Interviewer: The starting design is a nanobody with this sequence: EVQLVESGGGLVQAGGSLRLSCVASGIILSDHDMAWYRQPPGNERDWVATIVGDNTDYADSVKGRFTVSRDNAKNTLYLQMNSLEPEDTATYYCWDDDTNIWGQGTLVTVSS

Its target is a histidine phosphatase family protein from Rhodoblastus: MSRQLLLLRHAKSSWDEPDLSDHERPLAKRGRKAGALLREFFRAEAIRPDLVLVSSAKRALETLDALNPWASPPPVEILPALYHAAPETILETIRAAPGSARILLVIAHNPGLHDFALRLSGASNAAPARRMAEAYPTGALAQFELDRPWAELELNGGKLTRFVTPKELSAMERAP

Predicted complex (target, then binder):
């Protein structure tokens, strides 16, 4: 049975309160707008995560919040280990996901998320892989198909099926 | 092409100071979100500091001792490291968030 892995970089954070720590820094208004674009994308493509693994950073939690409402709200695991996590830590966290989860959403940070996504995709010249290699901006989403259980996930073991950014989603909404 | 080149690393006694430089080419550094990371021997890369426009943030382990700054005329990012401890021993990297480009790193060794 195939599994889907969704790697979402948190949306743009706000610097309106410069005295906040990095961990407590919230989303900017345009970060919330990016979340709304992603919510519409999830609905239009019928993407329904059945588990969310999210960094404890406020900007990551608010990115998740901006995806509400869900038709069927997924369970959420808030994981401090995903805060500024290295790609190896992201891999280990995914490997620990319950085998019953089929569509996993991970919300985390660069560079670790970007580097993990590149390593998971491996060598590919397909257009989504080339775009992902160029940049992984705030609010970007990579979607992978996997053929193995989470515990057996290996680098170079994912098929990147989509890579979308808020800028691209905004342009699609304006298309006739 | 985008390049980031770190320099300024070396051997320093505990309690000492170093200033690291990261010279950028192929980008206007002030237009990008930039960060410093470090990789202690045998360990993963750890976040040290971030600069976004005029705003800066620091990891708890370095706050009050390290300062990130930039010189826009020289297209250079700096990391001033004071009150160095042996636990600060690492290879230090600058990173451009917008392009996901890293420098090659500069080694800092803090002896007790």
């Amino acid at each position: 049975m195939s599994r889907q892995l969704l790697l979402l970089r948190h949306a743009k954070s706000s610097w309106d309160e410069p005295d906040l720590s990095d961990h407590e820094r919230p989303l900017a208004k345009r970060g919330r707008k990016a979340g709304a674009l992603l919510r519409e994308f999830f609905r239009a493509e019928a993407i329904r995560p059945d588990l969310v693994l999210v960094s404890s950073a406020k900007r990551a939690l608010e990115t998740l919040d901006a995806l509400n409402p869900w038709a069927s709200p997924p369970p959420v695991e808030i994981l401090p280990a995903l805060y500024h996590a290295a790609p190896e830590t992201i891999l280990e966290t995914i490997r620990a996901a319950p085998g019953s989860a089929r569509i996993l959403l991970v919300i985390a940070h660069n560079p670790g998320l970007h580097d993990f996504a590149l390593r998971l995709s491996g060598a590919s010249n397909a257009a989504p892989a080339r775009r992902m290699a160029e940049a992984y901006p705030t609010g970007a989403l990579a979607q992978f198909e996997l053929d193995r259980p989470w515990a057996e996930l290996e680098l170079n073991g994912g098929k990147l099926t989509r890579f979308v950014t808020p800028k691209e989603l905004s342009a699609m909404e304006r298309a006739p | 092409e985008v390049q980031l080149v770190e320099s300024g690393g070396g051997l320093v006694q505990a309690g000492g100071s170093l200033r690291l430089s990261c010279v950028a080419s192929g980008i206007i550094l002030s237009d990008h979100d930039m960060a410093w990371y470090r990789q202690p021997p045998g360990n993963e890369r750890d976040w040290v500091a971030t600069i976004v426009g005029d705003n800066t943030d620091y990891a708890d382990s370095v706050k009050g001792r390290f300062t990130v700054s930039r010189d826009n005329a020289k297209n250079t990012l700096y990391l001033q490291m004071n009150s160095l401890e042996p636990e600060d021993t690492a290879t230090y990297y600058c990173w451009d968030d917008d392009t996901n480009i890293w420098g090659q790193g500069t080694l800092v060794t803090v002896s007790s």

How does the nanobody sit?

Designer: All structures and binding effects here are predicted by computation, not measured. Numbering runs sequentially along each chain, without an antibody scheme.

In the binder's CDR2, V52, N55 and D57 gather around target W15. D57 also pairs with target R25 but lies against the like-charged D22. In CDR1, D33 forms a salt bridge with target K12. In CDR3, W95 rests on target N110 and P111, D97 pairs with target R9, and N100 hydrogen-bonds to target H114 and D115.

The framework takes part too: Y37 and W102 touch target P111, W47 meets target D22 and H84, and E44 sits by target A86, E88 and T89.

Interviewer: How would you categorise the binder mutant N55→E with D57→R?

Designer: Strongly affinity-reducing, by prediction. Both original residues touch target W15, and the mutant has no reliable placement. Arginine may repel target R25, which the aspartate attracts, but either replacement could be responsible.

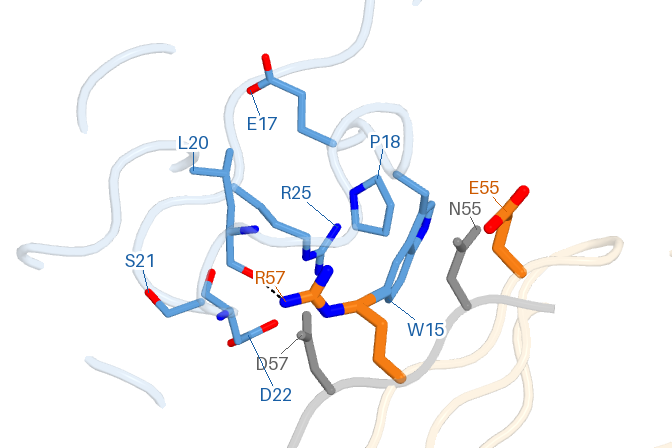
N55→E and D57→R near target W15, D22 and R25, with old side chains gray, new ones orange and target residues blue. In every panel, a dashed line is a polar contact in that particular model; a bond that most other predictions lack is treated as absent in the text.

Interviewer: Tell me whether D57→E with N100→R affects binding.

Designer: It seems to: predicted binding weakens sharply, and the pose becomes uncertain. Glutamate keeps the charge facing target R25 but reaches further, while arginine is much longer than the amide that bonds to target H114 and D115. Either might fit poorly.

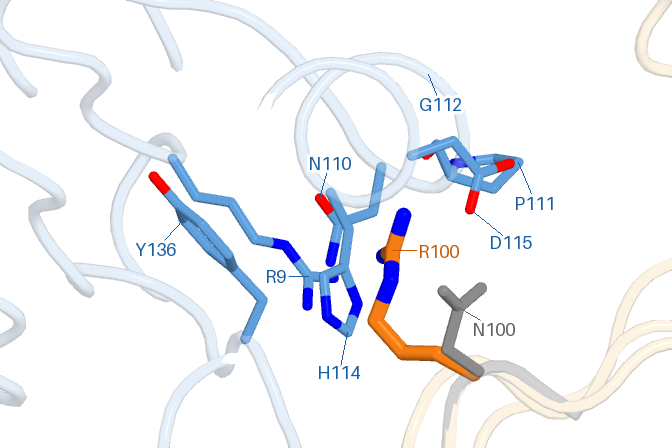
N100→R, overlaid on the incumbent's pose, near target P111, H114 and D115.

Interviewer: Would D57→P with D97→W be worth keeping?

Designer: No, modelled binding declines steeply, with no dependable pose. The mutant removes the acidic partners of target R25 and R9. Proline also constrains the backbone and tryptophan adds bulk, so several causes are possible.

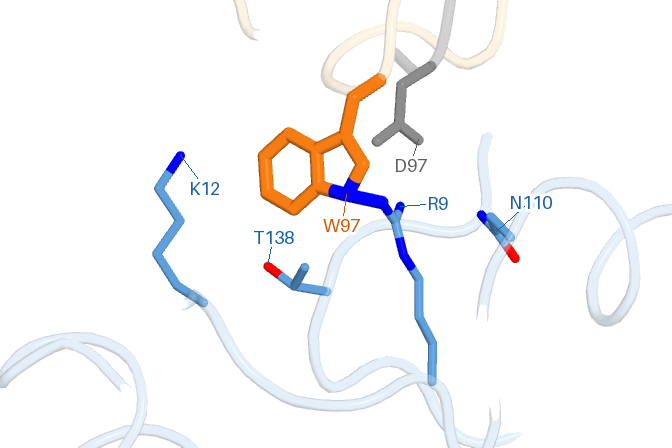
D97→W near target R9, K12, N110 and T138.

Interviewer: Is binding preserved with D97→T alone?

Designer: No, it's predicted to be reduced. The salt bridge to target R9 gives way to backbone hydrogen bonds with R9 and N110, and the nanobody shifts. Binder D98 takes over R9 and reaches target Y136 and P137, while binder Y37 leaves target P111 and binder E44 leaves target A86. The new contacts apparently don't repay the losses.

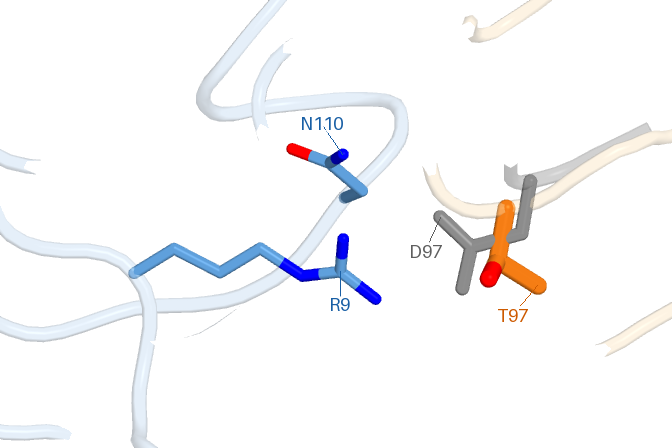
D97→T beside target R9 and N110.

Interviewer: Briefly: N100→V and binding?

Designer: It greatly impairs computed binding, and no clear pose emerges. Valine's side chain cannot make asparagine's hydrogen bonds to target H114 and D115, which suggests that this spot needs polar contact as well as packing.

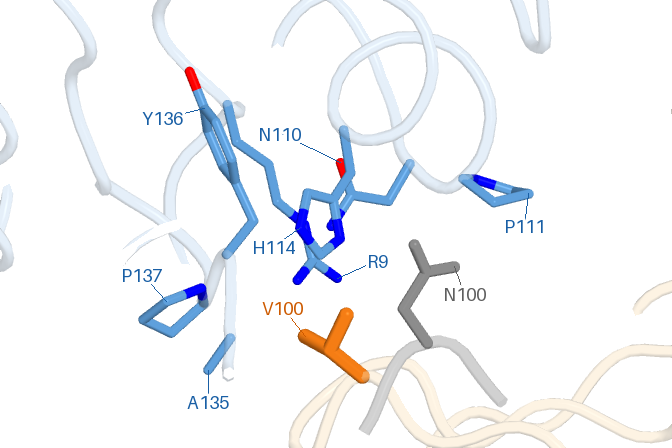
N100→V near target N110, P111, H114 and Y136.

Interviewer: How would you classify D33→S with N100→D?

Designer: As heavily affinity-reducing in the prediction, which cannot place the mutant securely. Serine gives up the charge that pairs with target K12, and aspartate could bring a repelling charge near target D115. The two effects can't be separated.

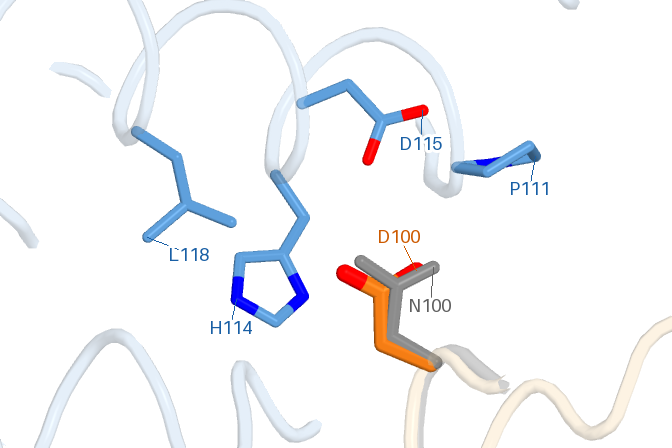
N100→D, overlaid on the incumbent's pose, near target H114, D115 and L118.

Interviewer: Does N55→Y affect how the nanobody binds?

Designer: It seems to: predicted binding improves, and this mutant becomes the incumbent. Asparagine touches only target W15. Tyrosine keeps that contact, adds target P18 and R25, and hydrogen-bonds to the target backbone at L20 and D22. A broad ring tipped with a hydroxyl plausibly suits this loop by packing and bonding at once.

Its neighbours adjust. Binder T50 now meets W15. Binder D57 loses its W15 contact, its R25 salt bridge and its close approach to D22's charge, instead touching target S21 and bonding to D22's backbone.

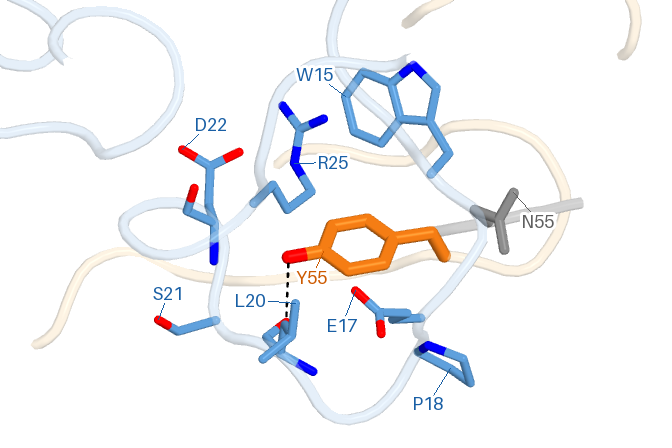
N55→Y among target W15, P18, L20, D22 and R25.

Interviewer: On that incumbent, would V52→D with D97→R be worth adopting?

Designer: No, expected binding falls a long way, leaving the pose unresolved. Aspartate puts charge where valine lies against target W15, and arginine would face target R9 with a like charge. Both look unfavorable, though neither is isolated.

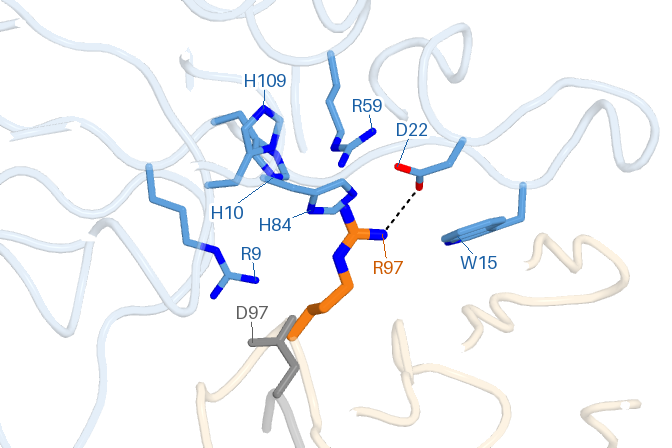
D97→R with target R9, H10, R59 and H109.

Interviewer: Is binding preserved in the V52→L mutant?

Designer: No, it's much reduced in the model. Leucine is hydrophobic like valine, yet no trustworthy pose remains. The fit against target W15 may depend on valine's smaller size or its branching near the backbone.

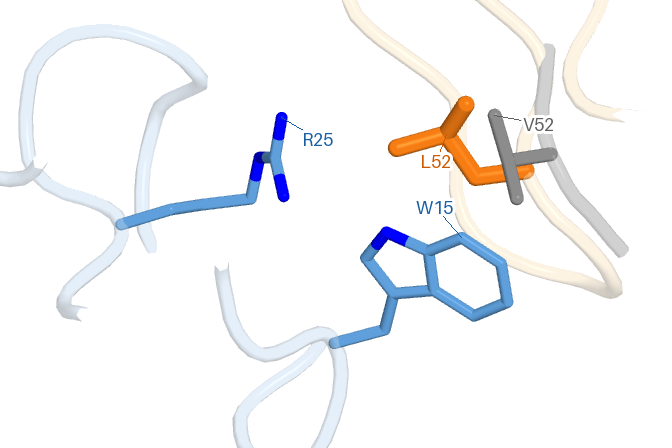
V52→L beside target W15 and R25.

Interviewer: In short: Y55→W with N100→K?

Designer: It severely impairs predicted binding, and the placement is unclear. Tryptophan lacks tyrosine's hydroxyl for bonding to the target loop, while lysine puts a long, charged chain where asparagine meets target H114. Either could explain it.

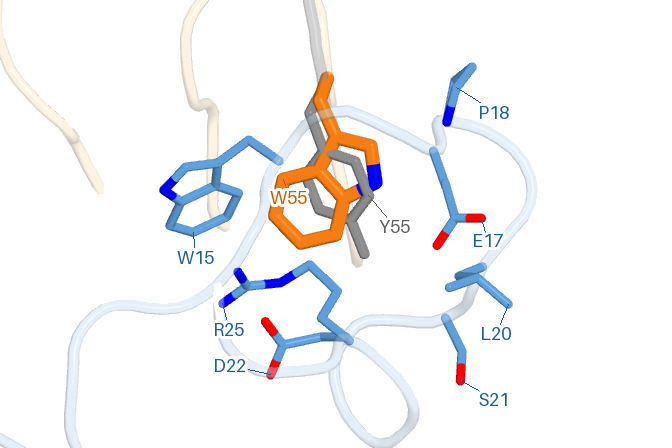
Y55→W, overlaid on the incumbent's pose, near target W15, P18, L20 and D22.

Interviewer: Which category does W95→F fall into?

Designer: Affinity-reducing, by a large computed margin, with no settled pose. Tryptophan covers target N110 and P111, where a loop meets a helix. Phenylalanine is aromatic too, but perhaps too small to fill that space.

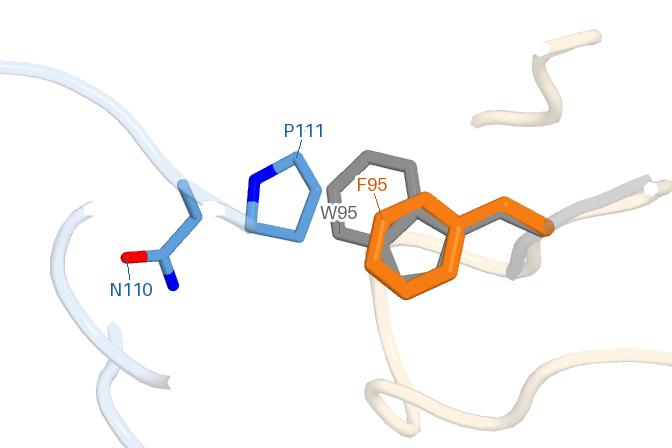
W95→F, overlaid on the incumbent's pose, beside target N110 and P111.

Interviewer: Tell me whether T50→G with D57→N changes binding.

Designer: Apparently so: modelled binding weakens drastically, and the docking becomes doubtful. Glycine removes a side chain touching target W15 and may loosen the binder's backbone. Asparagine could in principle keep aspartate's contacts with target S21 and D22, but this pair can't establish which replacement matters.

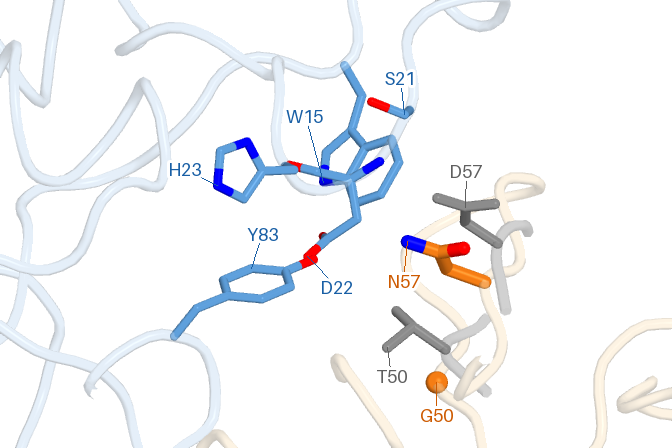
T50→G and D57→N near target W15, S21 and D22.

Interviewer: If G53→R with D57→G were adopted, would it be worth keeping?

Designer: Yes, predicted binding improves, and both join Y55 in the incumbent. Binder position 53, previously without a lasting contact, now lies against target W15 and forms a salt bridge with target D16. Position 57 lets go of target S21 and D22. Adding a positive charge and removing a negative one may both suit this acidic stretch, so neither gets sole credit.

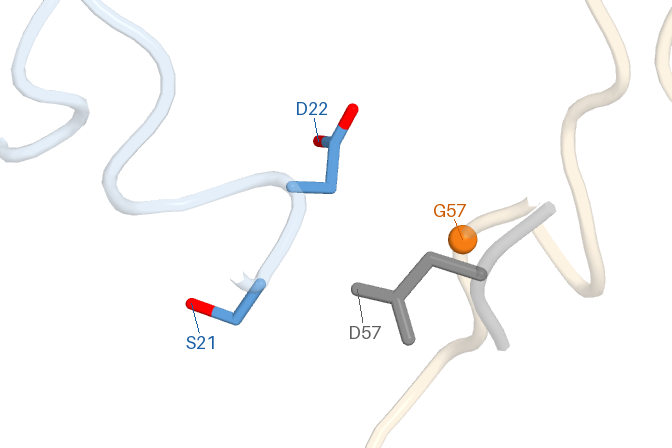
D57→G beside target S21 and D22.

Interviewer: Is binding preserved with Y55→I and W95→F?

Designer: No, it's predicted to drop far below the incumbent's, without a credible pose. Isoleucine lacks the ring and hydroxyl that engage the target's W15 loop. However, W95→F, facing target N110 and P111, is already damaging alone, so isoleucine's share is unknown.

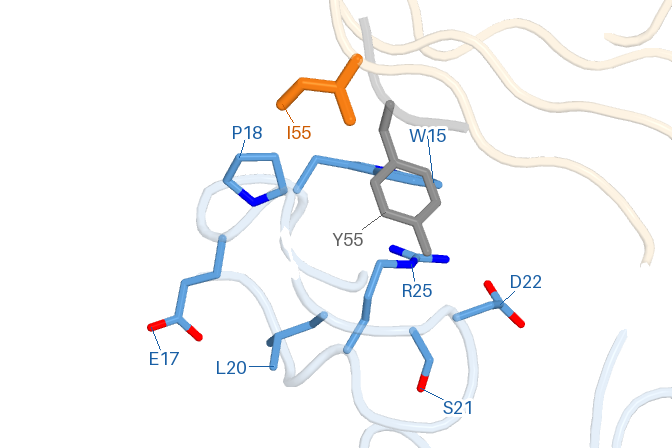
Y55→I among target W15, P18, L20, D22 and R25.

Interviewer: Briefly: D97→S and binding?

Designer: It greatly impairs it, as modelled. Serine hydrogen-bonds to target R9 in place of the salt bridge, and binder N100 stops resting against target H114. Taken with the threonine mutant, this suggests that a neutral hydroxyl cannot stand in for the charge.

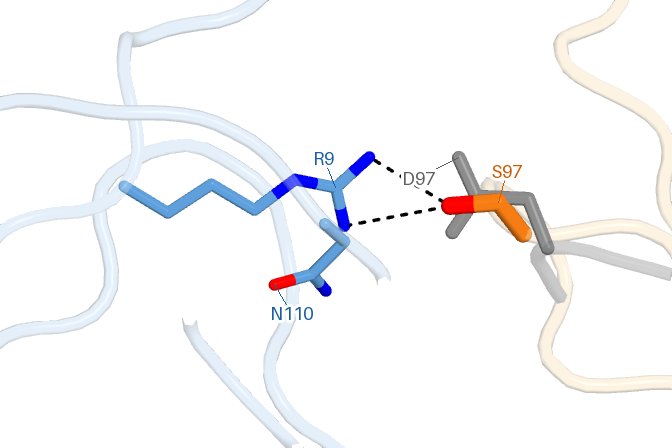
D97→S beside target R9 and N110.

Interviewer: Which design comes out best overall?

Designer: The one carrying G53→R, N55→Y and D57→G. It is predicted to bind far better than the start, with a confidently modelled interface.

Its sequence is: EVQLVESGGGLVQAGGSLRLSCVASGIILSDHDMAWYRQPPGNERDWVATIVRDYTGYADSVKGRFTVSRDNAKNTLYLQMNSLEPEDTATYYCWDDDTNIWGQGTLVTVSS

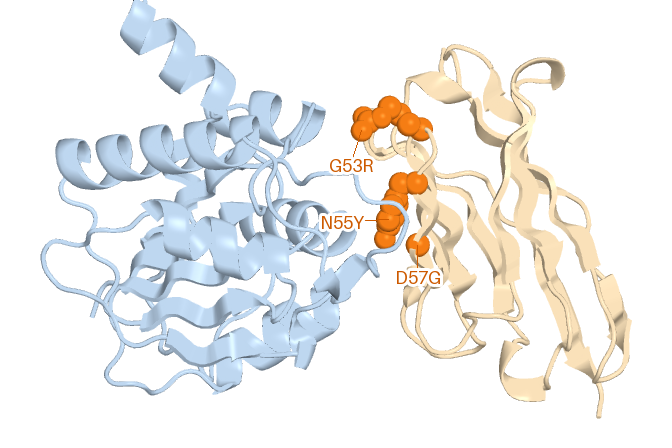
The whole final complex, with the target pale blue, the binder pale orange and side chains that differ from the start as orange spheres.

Interviewer: What does this target want from a binder?

Designer: The predictions favor a CDR2 that surrounds target W15: threonine at 50, compact valine at 52, and tyrosine at 55 to pack on the loop and bond to its backbone. They also favor arginine at 53, facing target D16, together with glycine at 57.

In CDR3, they favor a large tryptophan at 95 over target N110 and P111, a negative aspartate at 97 for target R9, and a small, neutral amide at 100 for target H114. Framework Y37, E44, W47 and W102 complete the interface, though no mutant tests them.

They argue against neutralising position 97, shrinking the ring at 95, lengthening 52 to leucine or putting valine at 100. Even conservative replacements can cost much of the predicted binding at this site.